# Fitting a nanobody to a cAMP-binding domain

A surface that mixes nonpolar patches, exposed backbone and charged side chains poses a chemical problem: a binder must cover the greasy parts without leaving buried polar groups unpaired. Here that surface belongs to an alphaproteobacterial cAMP-binding domain, of the kind found in CRP and in the regulatory subunits of cAMP-dependent protein kinases.

Target sequence: MAVPHNLALLLKANPFFAGLGDEAIEAIAVLCVSRHLDPGETLFLKGDPGDALYAVRRGQIRIATGSPSGKRLTLNLLGPGDVFGEVALLDGRPRTADAVAVEPTELYTVLRRDFFSLLERRPSVATRLIELLCERIRWMSSQIEERALLPLEARLAHRLVALSEDYGRDLHVSQEELAIFVGASRESVNRQLQNWRRRGWVELSRNCIRVLHPSHLYRSSDDSADTRDSV

Starting nanobody (VHH): QLQLVESGGGLVQAGGSLRLSCTASGSTIYMLWFRQGPGKEREFVASILWSGGGTNYADSVKGRFTISRDNAKNTLYLQMNSLKSEDTAVYYCAAQNGVGLSGSKVHWGKGTRVTVSS

Predicted starting complex, target first:
Amino acid sequence: MAVPHNLALLLKANPFFAGLGDEAIEAIAVLCVSRHLDPGETLFLKGDPGDALYAVRRGQIRIATGSPSGKRLTLNLLGPGDVFGEVALLDGRPRTADAVAVEPTELYTVLRRDFFSLLERRPSVATRLIELLCERIRWMSSQIEERALLPLEARLAHRLVALSEDYGRDLHVSQEELAIFVGASRESVNRQLQNWRRRGWVELSRNCIRVLHPSHLYRSSDDSADTRDSV
Amino acid sequence: QLQLVESGGGLVQAGGSLRLSCTASGSTIYMLWFRQGPGKEREFVASILWSGGGTNYADSVKGRFTISRDNAKNTLYLQMNSLKSEDTAVYYCAAQNGVGLSGSKVHWGKGTRVTVSS
Repeated sequence: MAVPHNLALLLKANPFFAGLGDEAIEAIAVLCVSRHLDPGETLFLKGDPGDALYAVRRGQIRIATGSPSGKRLTLNLLGPGDVFGEVALLDGRPRTADAVAVEPTELYTVLRRDFFSLLERRPSVATRLIELLCERIRWMSSQIEERALLPLEARLAHRLVALSEDYGRDLHVSQEELAIFVGASRESVNRQLQNWRRRGWVELSRNCIRVLHPSHLYRSSDDSADTRDSV
Repeated sequence: QLQLVESGGGLVQAGGSLRLSCTASGSTIYMLWFRQGPGKEREFVASILWSGGGTNYADSVKGRFTISRDNAKNTLYLQMNSLKSEDTAVYYCAAQNGVGLSGSKVHWGKGTRVTVSS
């Protein structure tokens, strides 16, 4: 009982899972198996099946992905009490990053198959999980609305950087469409883009925007924060 | 880098009341209180959803403790009534904002001490 009991204690202390309630947490904890990793050992790679979630009992896991230059970009460093892989567990889609142990690491593992069997036996756990996920959606919507109050330069820079990360640096989007995304007039968007083109940060052609220097755009979005101290 | 700061702990007589606060440096989705008594394991106390609903309480505190939050102030509260000596503990705030793709990191406060004298 020590392994399921230890996972239950970890989940009860996790702010997301605590919302499921004690009975659900205990039921999840019974499903776990232990996994040990040596330093440098790969748990999974980007593209692998999303077939389990993991909780860190001890040690550290680096979540990382490759950059365009081939260097690894650390997205997160997870330690005891942290949980990862829960989205892939739920939707079954491929992993979006690599997970590698950076020191001797012990994990609790819950397989997707076992978790979904639990949901079939206890539909109230699924209902409660849906409520928790809806809270995440509502919070994300609130954060997007808050960002919409930023100056146009910051809103536009943030959008272009996000699009370039998703679709590459050659963005096939019209200025009219972009204006809708950032809540501004097409004329204002055009003026800002022309400013950045003159600085060499973007190239503009018919219905295409090429992001030449995302780092300059990224600093522009940060510098325009609401908390600026100037009179 | 989300930071959590608890306050409101102190010495109180059994049967008394205290209100704990936890102020976050930014907006948080999932928040909870937990506590660790002398020589005991950390235990869950209460949790609340961002919208203010979906409260959950440990059996040992049901009916005596009330969790709430004020999202405009990024602050979590725990109203503790009818305190007992077994409620003596360091009370911790925890929060989680992370979403899916890169894992979900739990953020912890440093704790505030509550001592209930008989």

All structures and outcomes below are computed predictions, untested by experiment. Numbering runs sequentially along each chain and follows no antibody scheme.

At the start, binder Y30, L32, Q96 and V106 surround target P15. Binder W50 and S51 hydrogen-bond to target E135, and binder K105 forms a salt bridge with target D82. Each candidate is made from the baseline, the best design so far, and compared with it.

## 1. I29Y+K105R

How would predicted binding shift if the binder took on I29Y+K105R?

Prediction: It would probably stay about the same, so the baseline stands. Binder Y29 keeps isoleucine's contacts with target R136 and W139 and adds target P15. Binder R105 trades the salt bridge to target D82 for hydrogen bonds to target N76 and the L77 backbone. The pose shifts, moving binder Y30 from target F16 and L132 toward K12, A13 and N14. These gains and losses may cancel.

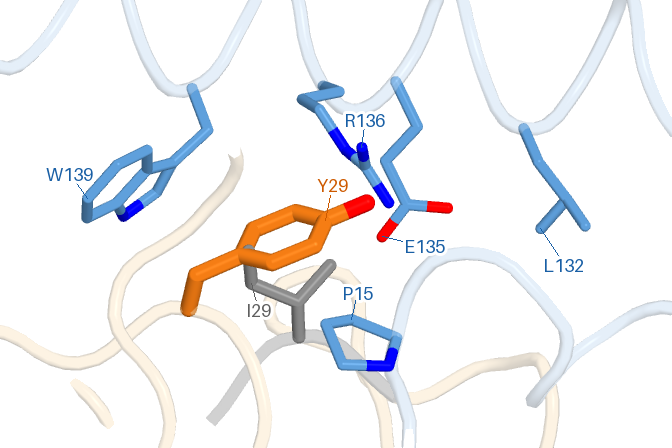
I29Y is shown with the old side chain gray, the new one orange, and target residues including P15, R136 and W139 blue. Only one of the repeated predictions is pictured each time, with dashes for its possible hydrogen bonds; the text goes by what most predictions agree on, which may be fewer bonds.

## 2. L32P

How does the L32P candidate compare with the baseline in modelled affinity?

Prediction: It outperforms the baseline, and L32P is carried forward. Binder L32 touches target A13 and P15, whereas proline keeps only P15. Elsewhere, the backbone of binder T28 gains a hydrogen bond to target W139. A subtle change in seating may help, but the local contacts do not explain the gain.

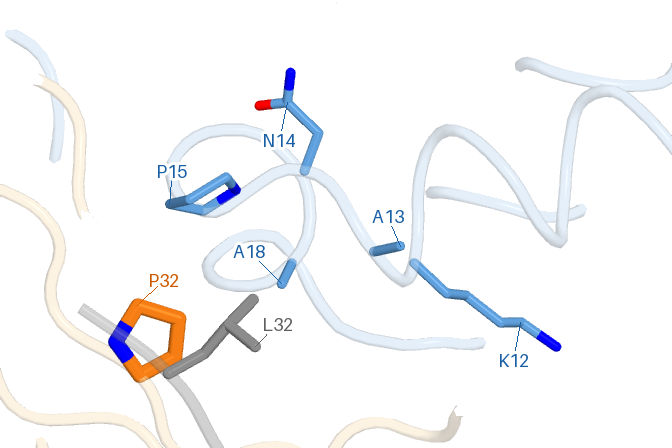
L32P is shown beside target A13, N14 and P15.

## 3. S51D

Is the S51D candidate expected to lose or gain affinity?

Prediction: It loses affinity and is set aside. Binder S51 hydrogen-bonds to target E135 through its backbone and hydroxyl, while aspartate makes no lasting contact. Binder V106 also loses touch with target N14. A likely reason is that a hydrogen-bond donor gives way to a carboxylate, which repels the glutamate.

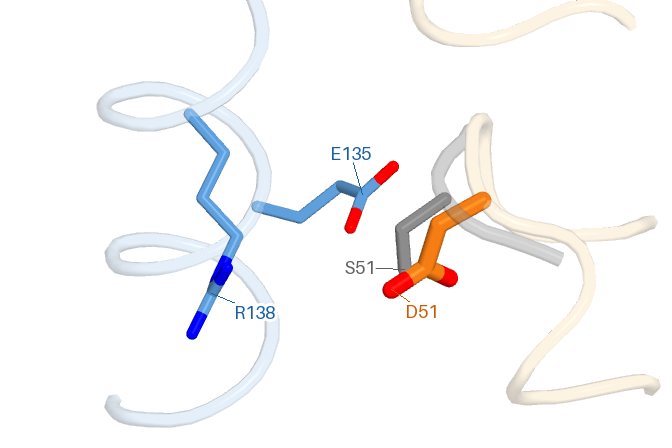
S51D is shown with target E135 and R138.

## 4. V106L

Does V106L leave the target bound more firmly in the modelled complex?

Prediction: No, less firmly, so valine stays. Binder V106 rests against target N14 and P15, and its backbone hydrogen-bonds to target D82. Leucine keeps only that bond. The binder shifts, separating its P32 from target P15 and its Y30 from target F16 and L132. The longer side chain seems a poor fit for a space that suits compact, beta-branched valine.

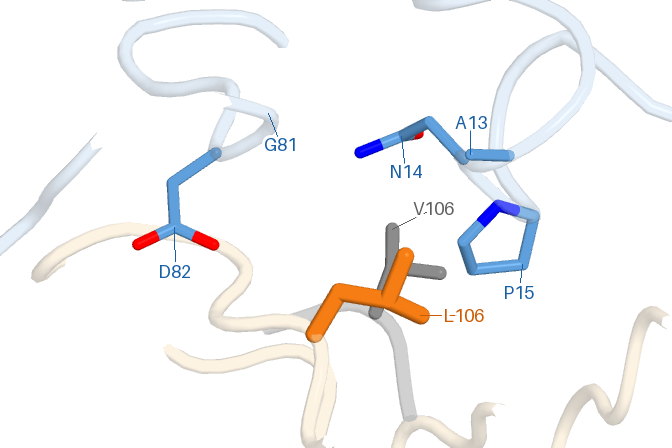
V106L is shown near target N14, P15 and D82.

## 5. A94F

What is the predicted binding outcome of A94F?

Prediction: A large reduction, and the baseline is unchanged. Binder A94 only grazes target P15. With phenylalanine, no reliable arrangement of the complex emerges, so there are no new contacts to interpret. The ring may crowd the interface or disturb the nanobody's own packing.

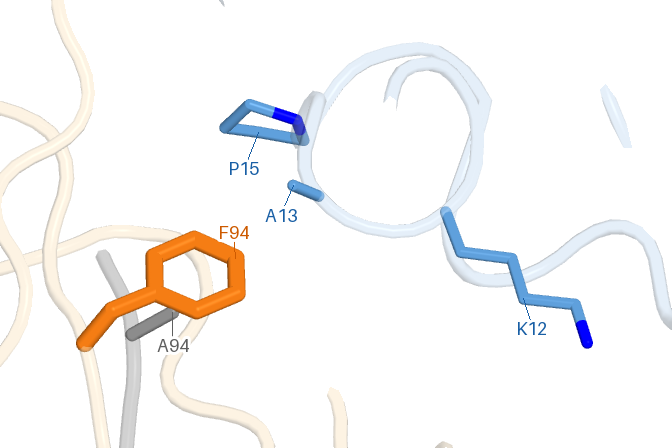
A94F is shown with target K12, A13 and P15.

## 6. A94G

Would A94G be worth keeping for the sake of predicted binding?

Prediction: No, binding declines, so alanine stays. Glycine gives up the faint contact with target P15, and binder V106 slips off target N14. Since both larger and smaller residues fare worse, alanine's methyl group may fill a small space or steady the binder's backbone.

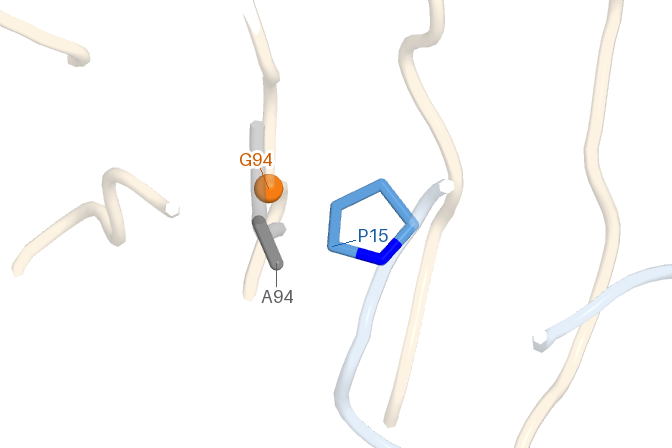
A94G is shown beside target P15.

## 7. Q96N+S104L

How would modelled binding respond to Q96N+S104L?

Prediction: It would probably strengthen, and both substitutions join the baseline. Binder N96 keeps glutamine's contact with target P15 and adds a hydrogen bond to the target's F16 backbone. Where binder S104 merely brushes the surface, leucine nestles against target F16, V83 and E86. Its backbone also hydrogen-bonds to target N14 and the V83 backbone. Nonpolar burial and better polar pairing plausibly both help, though their shares cannot be separated.

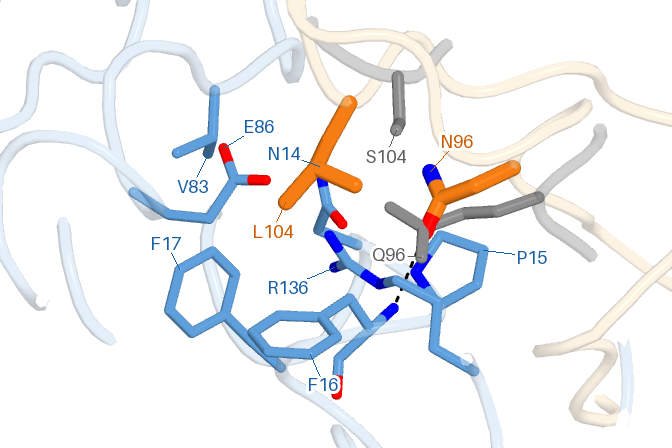
Q96N+S104L is shown among target N14, P15, F16, V83 and E86.

## 8. I29F+N96Q

How does I29F+N96Q measure up to the baseline in computed affinity?

Prediction: It falls short, and neither substitution is kept. Binder F29 adds target P15 to isoleucine's contacts with target E135, R136 and W139. Binder Q96 still touches target P15 but lacks asparagine's bond to the target's F16 backbone. The pose changes, drawing binder Y30 off target F16 and L132. Either the bulky ring or the longer amide could be responsible.

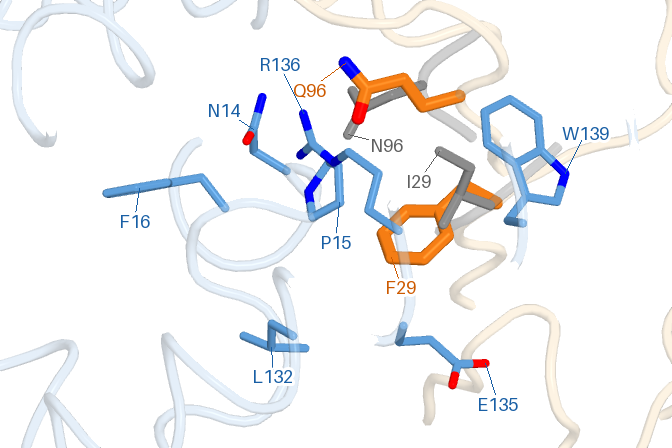
I29F+N96Q is shown with target P15, F16, R136 and W139.

## 9. P32G+K105Y

Does predicted affinity rise or fall with P32G+K105Y?

Prediction: It falls sharply, and the baseline holds. Beforehand, binder P32 sits against target P15, while binder K105 pairs with target D82 and hydrogen-bonds to the target's L77 backbone. The candidate cannot be placed on the target with confidence. Glycine offers no side chain for packing and tyrosine no positive charge, so either could contribute.

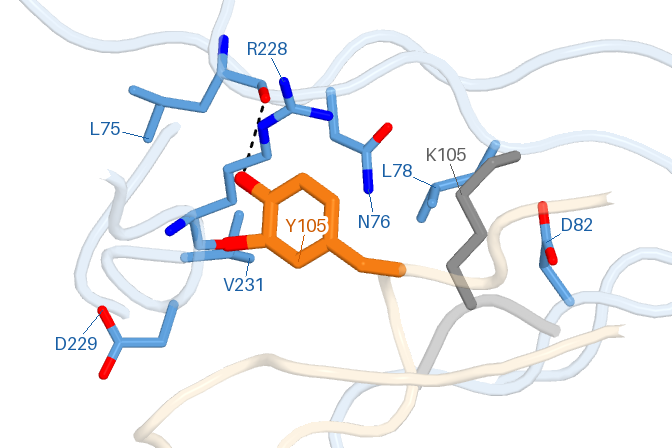
K105Y is shown near target N76, L78 and D82.

## 10. G103F+L104S

Is the target expected to be held more firmly with G103F+L104S?

Prediction: No, far less firmly, so the pair is dropped. Binder G103 only skims the target, whereas phenylalanine lies against target I63 and N76. Binder S104, however, loses leucine's packing and backbone hydrogen bonds. The pose moves, and binder Y30 lets go of target L132 and R136. Losing leucine is a plausible cause, but replacing a flexible glycine may also strain the loop.

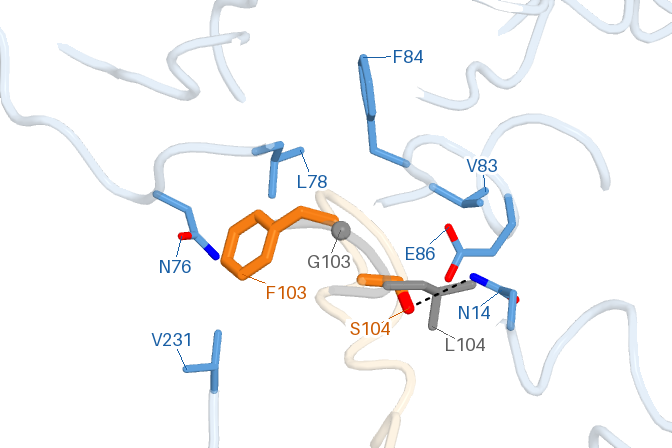
G103F+L104S is shown with target N14, N76, V83 and E86.

## 11. P32G+L104S

What does P32G+L104S do to computed binding?

Prediction: It brings a large reduction and is not adopted. Binder G32 scarcely reaches target P15, although binder A94 now packs there. Binder S104 keeps the backbone pairing with target V83 but loses the bond to target N14 and the packing against target F16, V83 and E86. Binder N96 also releases target P15 and F16. This again suggests that leucine matters, without isolating it.

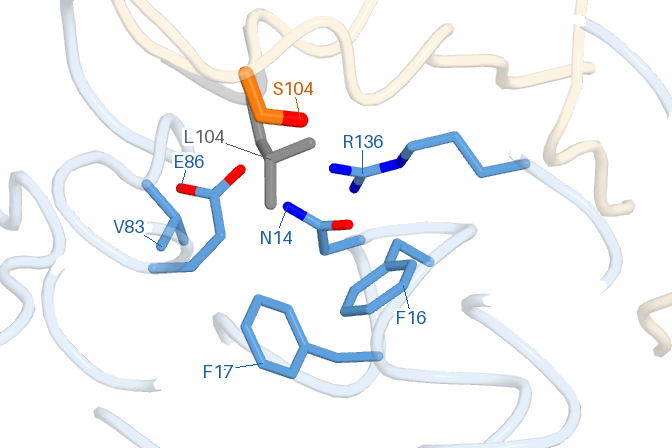
L104S is shown beside target N14, F16, V83 and E86.

## 12. L49Y+S102M

Judged by predicted binding, does L49Y+S102M deserve a place in the design?

Prediction: No, binding declines, and the baseline remains. Binder M102 makes the same contacts as serine, with target L75 and N76. Binder Y49 keeps leucine's contact with target E135, adds target L132, and both touches target P15 and G19 and hydrogen-bonds to their backbones. Yet the binder shifts and its Y30 leaves target F16 and L132. The extra local contacts may come at the expense of the overall fit.

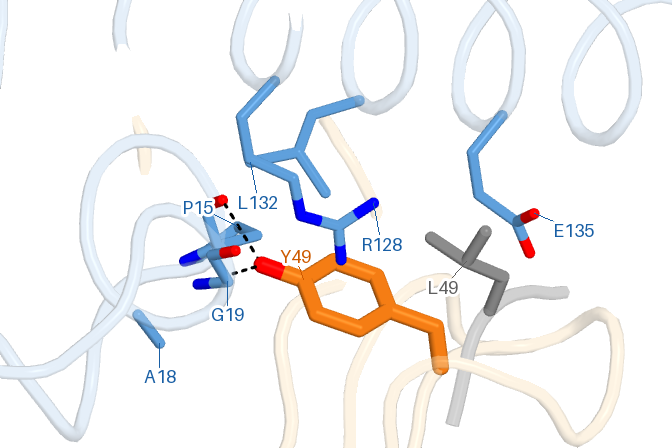
L49Y is shown among target P15, G19, L132 and E135.

## 13. A95L+K105E

How would expected binding change with A95L+K105E?

Prediction: It would likely weaken greatly, so neither substitution is retained. In the baseline, binder A95 lightly brushes target P15 and binder K105 forms its salt bridge with target D82. The candidate yields no trustworthy pose. Glutamate would presumably repel the aspartate, but crowding by leucine could matter too.

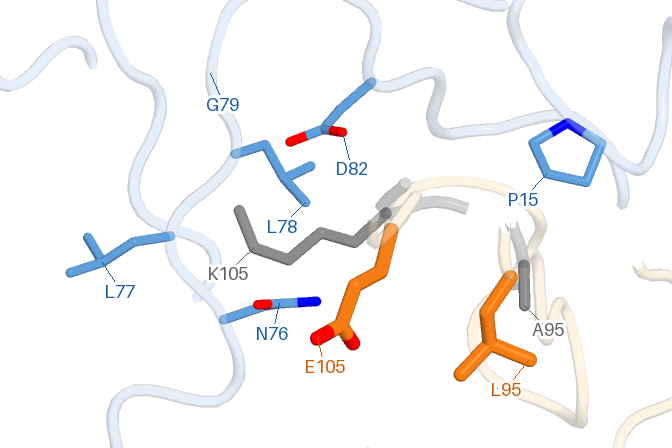
A95L+K105E is laid onto the baseline's pose, with target P15, L77 and D82 drawn.

## 14. P32L+G98D

Where does P32L+G98D stand against the baseline in predicted affinity?

Prediction: It comes out ahead, and both substitutions are kept. Binder L32 holds proline's contact with target P15 and regains target A13. Neither glycine nor aspartate at binder position 98 engages the target consistently. Elsewhere, binder S47 and N56 gain contacts with target A18 and binder L49 meets target L132, while binder I29 leaves target R136. Because proline outranks leucine in candidate 2, the gain may reflect an indirect effect of binder D98 or a changed context for leucine. The contacts do not settle which.

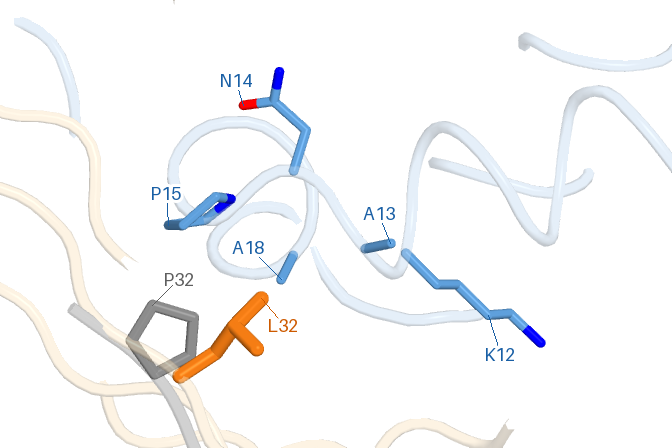
P32L is shown beside target A13, P15 and A18.

## What this target wants from a binder

Candidate 14 is the best design overall, with predicted binding far better than the start. Its net substitutions are Q96N+G98D+S104L, since position 32 returns to leucine.

Final sequence: QLQLVESGGGLVQAGGSLRLSCTASGSTIYMLWFRQGPGKEREFVASILWSGGGTNYADSVKGRFTISRDNAKNTLYLQMNSLKSEDTAVYYCAANNDVGLSGLKVHWGKGTRVTVSS

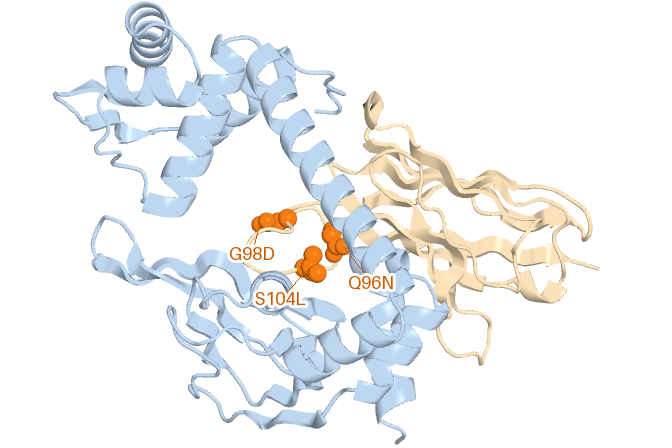
The whole final complex is shown with the target pale blue, the binder pale orange, and side chains that differ from the start as orange spheres.

The predictions favor a close fit around target P15 and F16. On the binder, that means aromatic Y30, a short amide at 96, compact valine at 106 and, depending on context, leucine or proline at 32. The best designs also place nonpolar L104 against target F16 and V83. The target's acidic residues are best met by complementary partners: binder S51 offers a hydroxyl to target E135, and binder K105 a positive charge to target D82. Binder W50 covers target R138, W139 and S142, although neither it nor Y30 is varied here.

The predictions disfavor aspartate at binder position 51, leucine at 106, and phenylalanine or glycine in place of A94. Evidence from paired substitutions, which is less direct, also argues against glycine at 32, serine at 104, and tyrosine or glutamate at 105. Added bulk calls for caution when it pulls binder Y30 away from target F16 and L132, since no candidate with that shift improves predicted binding.